Researcher: Which surface of the target does this minibinder cover? The target is a DUF3304 domain-containing protein from Pseudomonadota: MLKTTCRLLLSALMAMALTGCKPADPPPAAQGDTDMVPLQVSILNYTDTYIDTVYVNGSWAGSMSAHSGGAKFAGSAEVPRQWSPDYKLTIHWRDEALYEREREALFKREVVTEPYQKDEKGRMATLWIAFFPAGVIKLYPTFVGPGNSNFPERLLAPSWECEKRFPGNSKCFAPISSQEQHAGQNRKSEAP

The 64-residue starting binder is: MLKPSGITMEQHEALMAFVRKQKGAKGRKAAVAALQKNYGFTEEEIKAMFPSLVDDKFLERLAR

Structure prediction before any mutation:
């Protein structure tokens, strides 16, 4: 019984280790002369809701509290060196509502990135995965972070964009996780 | 600390399912040890990925 449990766990870990330790190169032969550019991934959460997990093209990209992001990097992705409206990244994610309803389910969306923001040498560093209200997702491949004057749409970090719209509101700088907020306010009061 | 940057969706979802099944302090300690031993994750990485295993304040708030 104990040996069987350990064997199953070790087998799964060995398989995961082999697949998880190597960055997977896509088979880009159909893309002609276009090279792929590796980017670090970071989440920007411009919403009031906790994002339990995000995956980009099957790689884990982290979680993110409401109105948070800009300082943490998790995951990696590749994009073509030349921007194309035909190149889509697959985004899987789970927010607080889905976590409570179907804990193991994931939303899925194919997303074309925003036009690239490159430095004077044509370099980019980060793919920013930005979540906005009403289920809007934008992907910003860029060499700068939010708050920089060159950041797309001149976005600030999520806490400061929140402060712009809701000056002095504590939700902008002291985000409460959905689990903490749930436990601290009310128990199961009503179903959605 | 972004060491888990190469973890796949399938691996991460399996780890989350494993973590959700751990009950009580003894189960959580065993889970942390298994994650450290089998994946080499640091305590900081585990706290970032699975705060329910290690953050006493997080668990305290959930228990209310």
């Amino acid at each position: 019984m104990l040996k069987t449990t350990c064997r199953l766990l070790l087998s799964a870990l060995m398989a995961m280790a082999l697949t998880g330790c190597k960055p997977a190169d896509p088979p880009p032969a159909a893309q002609g002369d276009t090279d792929m550019v590796p980017l670090q991934v970071s989440i920007l959460n411009y919403t009031d809701t906790y994002i339990d997990t995000v995956y980009v093209n099957g790689s884990w990209a982290g979680s993110m509290s409401a109105h948070s992001g800009g300082a943490k990097f998790a995951g990696s992705a590749e994009v073509p060196r030349q921007w194309s409206p035909d190149y889509k990244l697959t985004i899987h994610w789970r927010d607080e509502a889905l976590y409570e309803r179907e804990r193991e389910a994931l939303f899925k969306r194919e997303v074309v990135t925003e036009p690239y923001q490159k430095d004077e040498k044509g370099r980019m560093a980060t793919l920013w995965i930005a979540f906005f209200p009403a289920g809007v997702i934008k992907l910003y491949p860029t060499f700068v972070g939010p708050g920089n004057s060159n950041f797309p749409e001149r976005l600030l970090a999520p806490s400061w964009e929140c402060e712009k719209r809701f000056p002095g509101n504590s939700k902008c700088f002291a985000p409460i996780s959905s689990q903490e907020q749930h436990a601290g306010q009310n128990r199961k009061s009503e179903a959605p | 600390m972004l060491k888990p940057s190469g973890i796949t969706m399938e691996q991460h979802e399996a780890l989350m399912a494993f973590v959700r099944k751990q009950k009580g302090a003894k189960g959580r300690k065993a889970a942390v040890a298994a994650l450290q031993k089998n994946y080499g994750f640091t305590e900081e990485e585990i706290k970032a990925m699975f705060p329910s295993l290690v953050d006493d304040k997080f668990l305290e708030r959930l228990a209310r």

Modeller: It covers strands bearing the target's aromatic Tyr55 and Trp60, along with Arg94 and neighboring loops. All structures and effects on binding here are computed, not measured, and may be mistaken.

Researcher: What does aspartate in place of Glu13 do in the binder's first helix?

Modeller: The predicted effect is negative. Glu13 packs against and hydrogen-bonds to target Tyr55, and forms a salt bridge with target Arg94. The variant has no reliable pose. Aspartate keeps the charge but is one carbon shorter, so reach may matter.

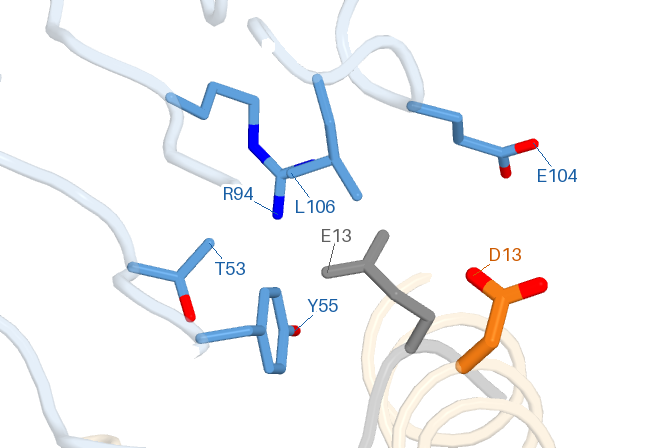
Aspartate in place of Glu13 near target Tyr55 and Arg94, with the old side chain gray, the new one orange and target residues blue. Here and below, any dashes link polar atoms that lie close in one sampled model; some don't hold up in repeat predictions, and the text doesn't count them.

Researcher: And isoleucine in place of Ala14, next door?

Modeller: That is computed to be unfavorable. Ala14 has no steady target contact and the variant cannot be placed confidently, so the contacts leave this unexplained.

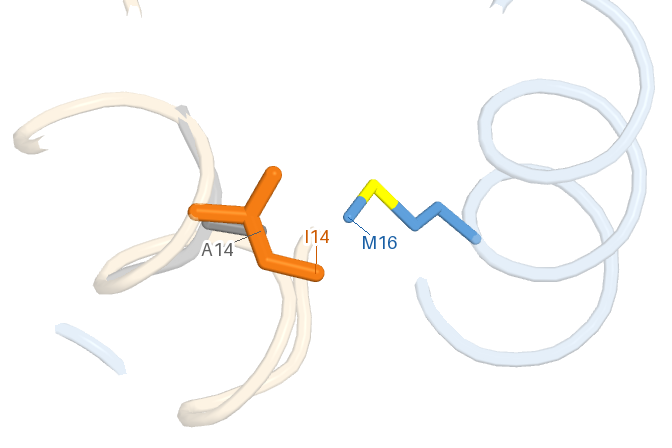
Isoleucine in place of Ala14, with target Met16.

Researcher: What about phenylalanine in place of Met9 and valine in place of His12, in the same helix?

Modeller: Their predicted effect is negative. Met9 nestles among target Tyr55, Gly58, His92 and Leu106, while His12 hydrogen-bonds to target Tyr55 and Trp60. No dependable pose emerges. Valine's side chain cannot make those bonds, and a rigid ring may fit less well than flexible methionine. Either could be responsible.

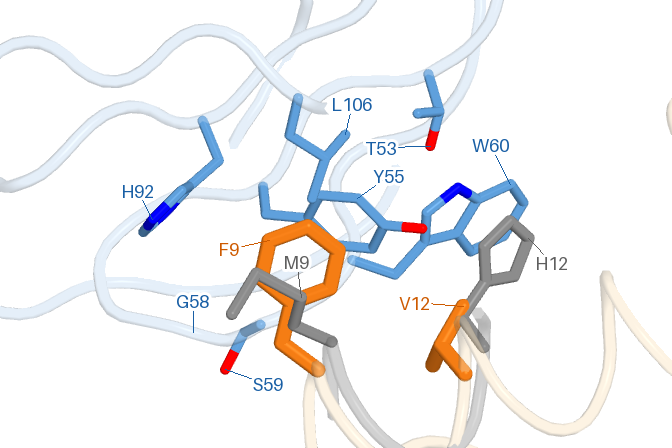
Phenylalanine in place of Met9 and valine in place of His12, near target Tyr55 and Trp60.

Researcher: How does tryptophan in place of Ala48 fare, in the third helix?

Modeller: It is computed to be strongly favorable, and this variant becomes the working design. Alanine makes no steady contact. In a shifted pose, tryptophan lies against target Trp60, Gly62, Lys72, Phe73 and Ala74, and hydrogen-bonds with target Ser63. Its broad ring, which also carries a hydrogen-bond donor, probably fills space that alanine leaves empty.

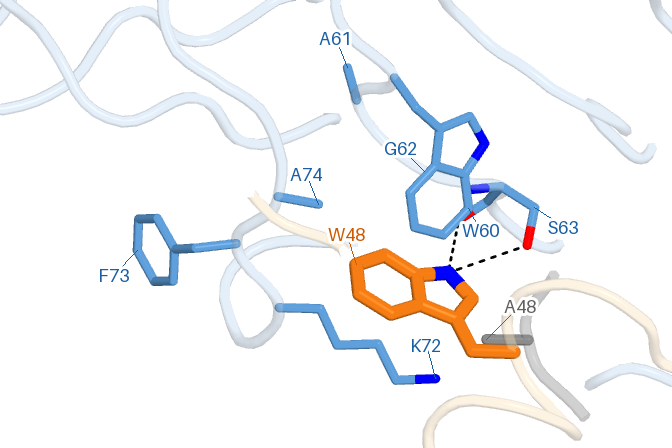
Tryptophan in place of Ala48, with target Trp60, Ser63 and Phe73.

Researcher: What comes of methionine in place of Ile7, in a loop, with serine in place of Glu13?

Modeller: The predicted effect is strongly negative. Methionine keeps isoleucine's packing and backbone bond with target Trp60. Serine still hydrogen-bonds to target Tyr55 but loses the packing there and the salt bridge to target Arg94. The pose shifts, and binder Trp48 loses target Phe73. The missing bridge is a plausible cause, though not an isolated one.

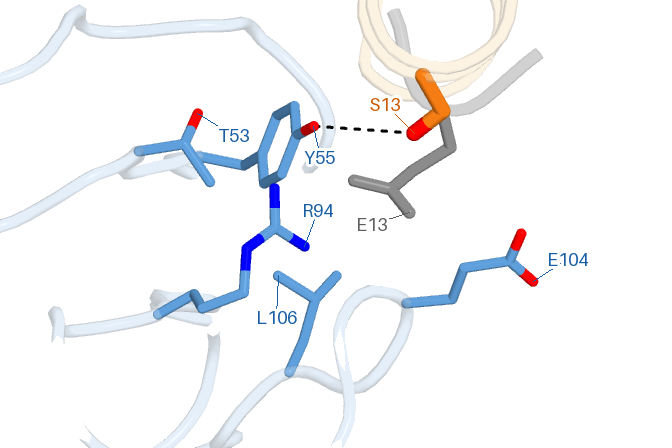
Serine in place of Glu13, near target Tyr55 and Arg94.

Researcher: And leucine in place of Ile7, aspartate in place of Ala17 and alanine in place of Trp48?

Modeller: That set is computed to be highly unfavorable, with no trustworthy pose. Ile7 rests on target Trp60, while Ala17 has no steady partner. Removing the tryptophan undoes the earlier gain and likely explains much of the drop, though the other swaps may contribute.

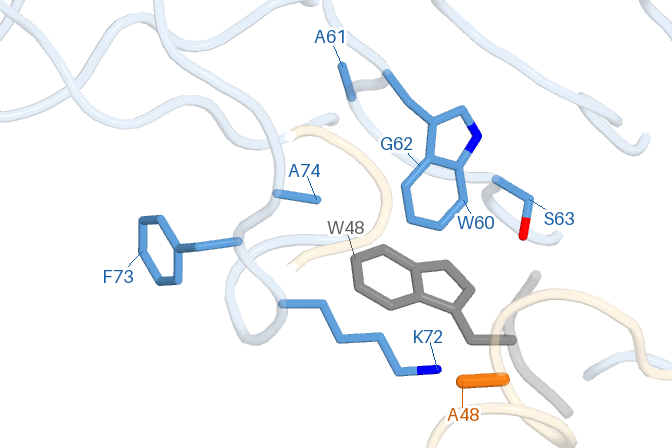
Alanine in place of Trp48, with target Trp60, Ser63 and Phe73.

Researcher: In the first helix, what about arginine in place of Ala17 and alanine in place of Val19?

Modeller: The predicted effect is positive, and both join the working design. Neither original residue contacts the target steadily, nor does the new Ala19, but Arg17 reaches target Glu104. As the pose shifts, binder Arg20 meets target Tyr99 and binder Leu62 meets target Tyr50. A long, positive side chain may suit acidic Glu104, although Arg17 shows no salt bridge and neither swap is tested alone.

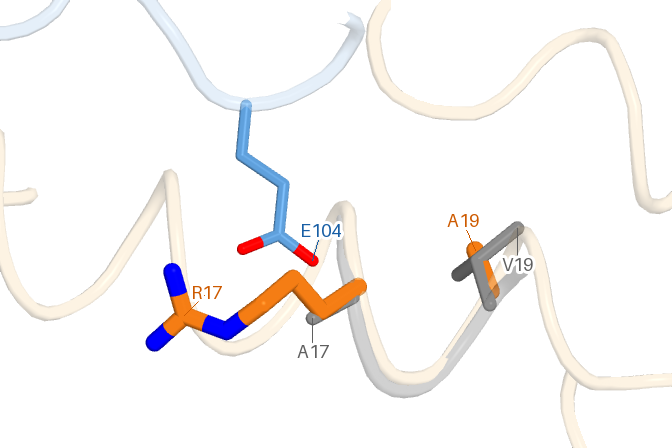
Arginine in place of Ala17 and alanine in place of Val19, with target Glu104.

Researcher: What does glutamate in place of Lys57 do in the fourth helix?

Modeller: The predicted effect is about neutral, so the working design keeps lysine. The pose shifts, but neither side chain has a steady target partner, which may be why reversing the charge matters little.

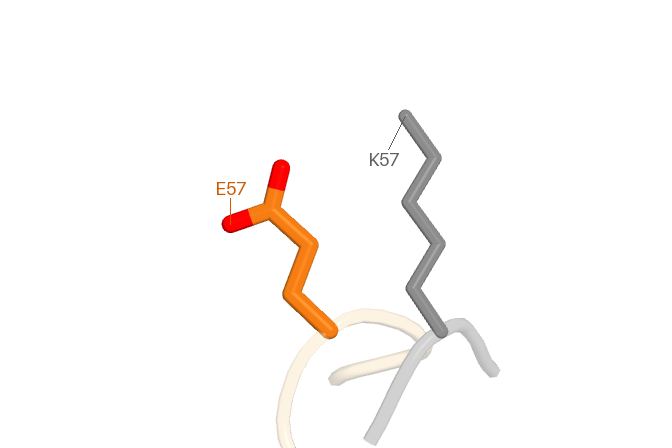
Glutamate in place of Lys57, with no target residue close enough to draw.

Researcher: And lysine in place of Met9, with methionine in place of Leu62 in the fourth helix?

Modeller: This pair is computed to be very unfavorable, and its pose is uncertain. Leu62 lies against target Tyr50, and Met9 occupies the largely nonpolar niche beside target Tyr55. Burying a charge there could be costly, but the swaps cannot be separated.

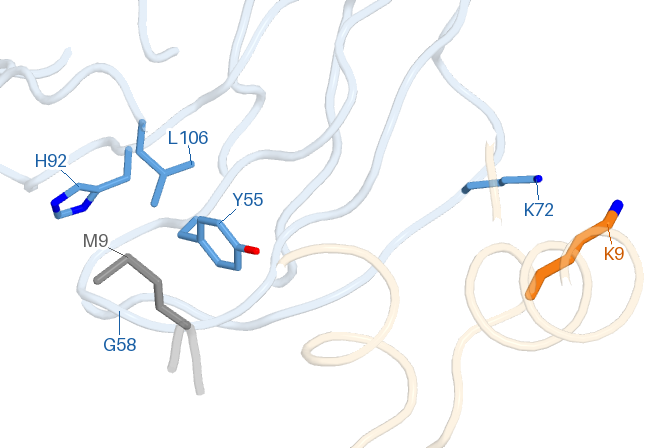
Lysine in place of Met9, near target Tyr55, His92 and Leu106.

Researcher: How about leucine in place of Met9, tyrosine in place of Leu62 and glutamate in place of Ala63?

Modeller: The predicted effect is large and negative, again without a reliable pose. Besides those same two contact positions, this alters Ala63, which only grazes target Glu100. Leucine is nonpolar, so charge at position 9 cannot explain every setback. Methionine's slender, unbranched shape may matter, although it is never replaced alone.

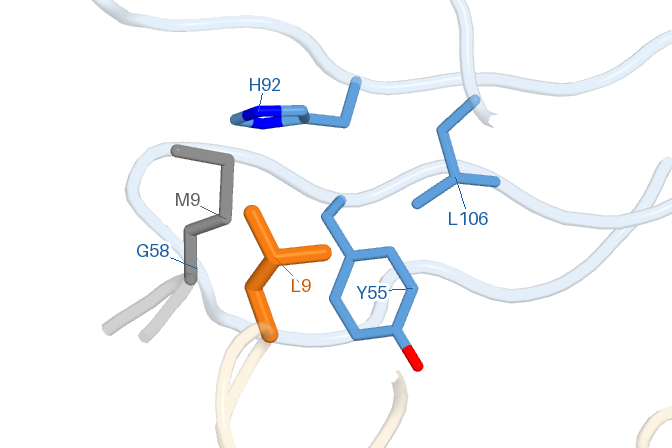
Leucine in place of Met9, near target Tyr55, Gly58 and His92.

Researcher: What happens with valine in place of Pro4 in the binder's strand, tyrosine in place of Lys47 in its third helix, and glutamate in place of Lys57?

Modeller: The variant is computed to be favorable, and all three swaps carry forward. Val4 keeps proline's contact with target Trp60 and adds backbone hydrogen bonds to target Phe73 and Gly75. Unlike proline, valine has a backbone NH, which probably helps the strands pair. Tyr47 gains packing and a backbone hydrogen bond with target Gln179, where lysine has no steady contact. Glu57 has no steady partner.

The pose shifts, bringing binder Leu2, Gly24 and Arg28 new contacts with target Phe73, Glu190 and Asn186, respectively. Binder Glu13 leaves target Leu106, and binder Phe58 and Leu62 leave target Tyr50. No single swap can take the credit.

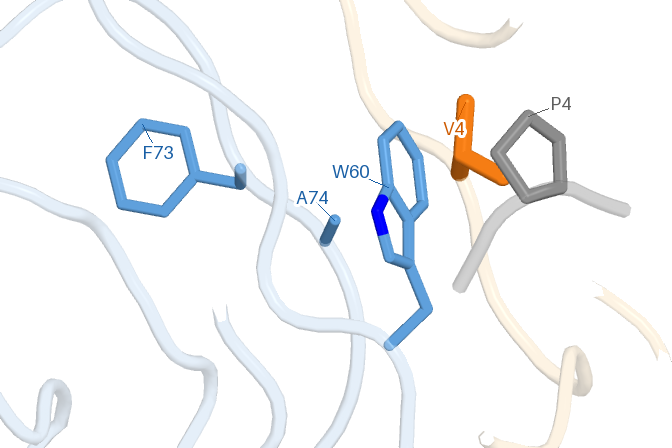
Valine in place of Pro4, with target Trp60, Phe73 and Ala74.

Researcher: And tyrosine in place of His12, leucine in place of Tyr47 and phenylalanine in place of Met49?

Modeller: Together they have a strongly negative predicted effect. His12 and Met49 both touch target Trp60, and Tyr47 meets target Gln179. The variant has no convincing pose. Bulkier rings might crowd Trp60, and both replacements of His12 fit a need for histidine's particular size and hydrogen bonding.

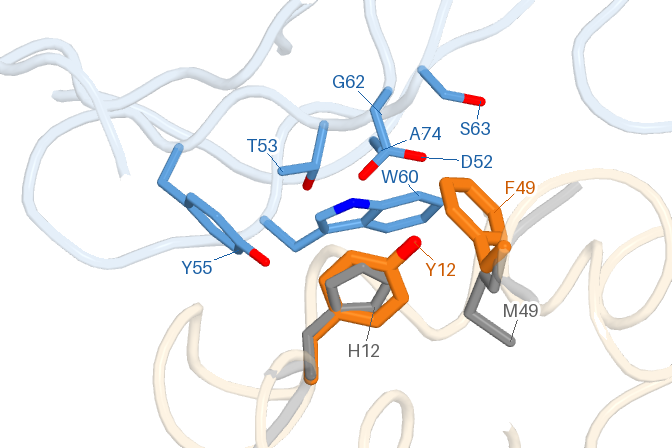
Tyrosine in place of His12 and phenylalanine in place of Met49, near target Tyr55 and Trp60.

Researcher: What about aspartate in place of Glu13, asparagine in place of Arg28 in the second helix, and serine in place of Tyr47?

Modeller: That is computed to be highly unfavorable. The binder takes a different pose, with Asp13 paired to target Lys88 instead of Arg94, and Ser47 bonded to target Arg165 instead of Gln179. Asn28 loses arginine's packing against target Asn186 and salt bridge to target Glu190. The shorter side chains may be unable to hold the earlier arrangement.

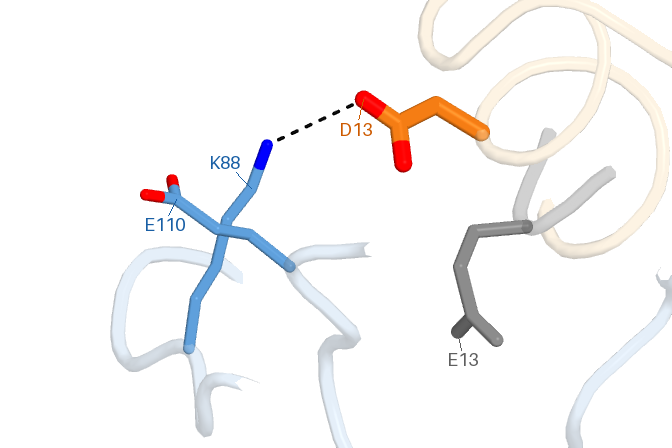
Aspartate in place of Glu13, with target Lys88 and Glu110.

Researcher: How does glutamate in place of Met49 fare, with serine in place of Pro51 in the following loop?

Modeller: The predicted effect is sharply negative, leaving no dependable pose. Met49 rests against target Trp60, and Pro51 against target Ser178, Gln179 and His182. A carboxylate may suit that aromatic surface poorly, while serine offers less packing and may loosen the loop.

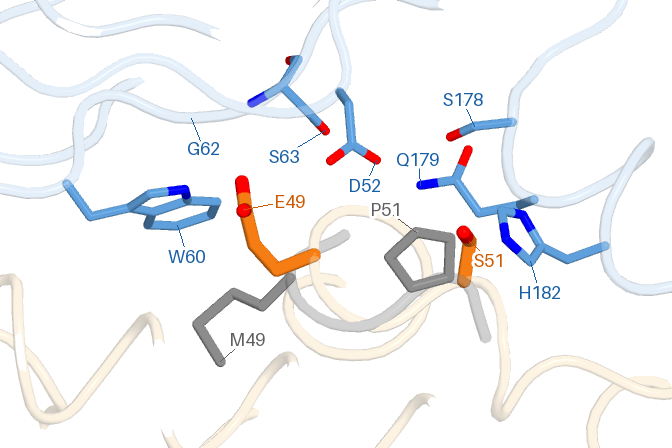
Serine in place of Pro51 and glutamate in place of Met49, with target Trp60, Gln179 and His182.

Researcher: And leucine in place of Arg17, lysine in place of Arg20 and histidine in place of Arg28?

Modeller: These swaps are computed to be very unfavorable. Arg17 touches target Glu104, Arg20 forms a salt bridge with it, and Arg28 pairs with target Glu190. The variant cannot be placed reliably. Leucine and histidine largely remove the charge, and lysine has less reach, so weaker charge pairing is a likely explanation.

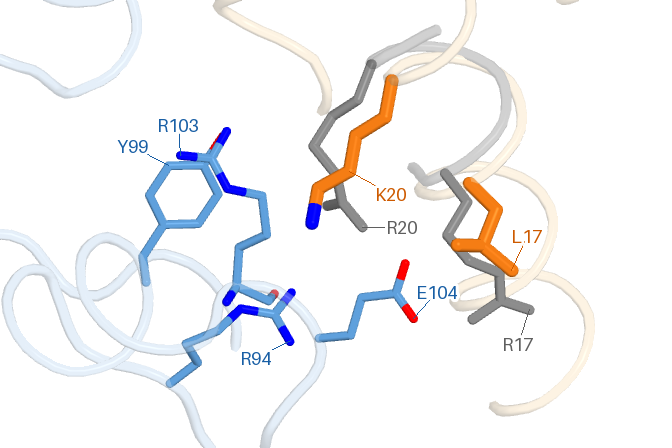
Lysine in place of Arg20 and leucine in place of Arg17, near target Arg103 and Glu104.

Researcher: Which design is best overall?

Modeller: The working design carrying Val4, Arg17, Ala19, Tyr47, Trp48 and Glu57. It is computed to be far more favorable than the start, with a confidently predicted interface: MLKVSGITMEQHEALMRFARKQKGAKGRKAAVAALQKNYGFTEEEIYWMFPSLVDDEFLERLAR

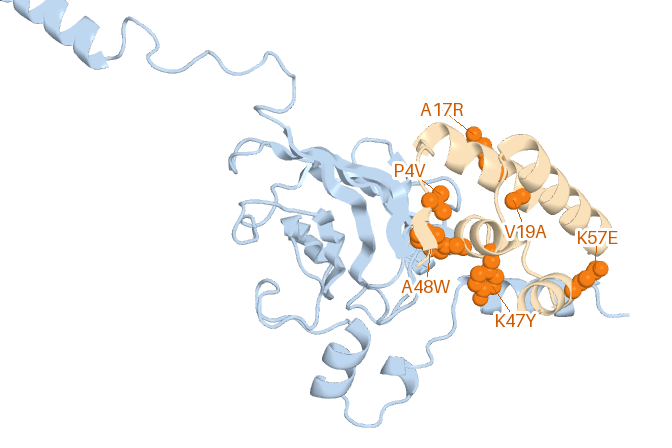
The whole final complex, with the target pale blue, the binder pale orange and side chains that differ from the start as orange spheres.

Researcher: What does this target want from a binder?

Modeller: The predictions most clearly favor tryptophan at binder position 48, beside target Trp60 and Phe73, and glutamate at 13, reaching target Tyr55 and Arg94. Combined swaps suggest a residue capable of strand pairing at 4, flexible methionines at 9 and 49, and hydrogen-bonding histidine at 12. They also support binder Tyr47 and Pro51 against target Gln179, and arginines at 17, 20 and 28 facing the target's glutamates. The predictions favor avoiding shorter side chains at 13 and 48, charges at 9 and 49, and extra bulk at 12 and 49.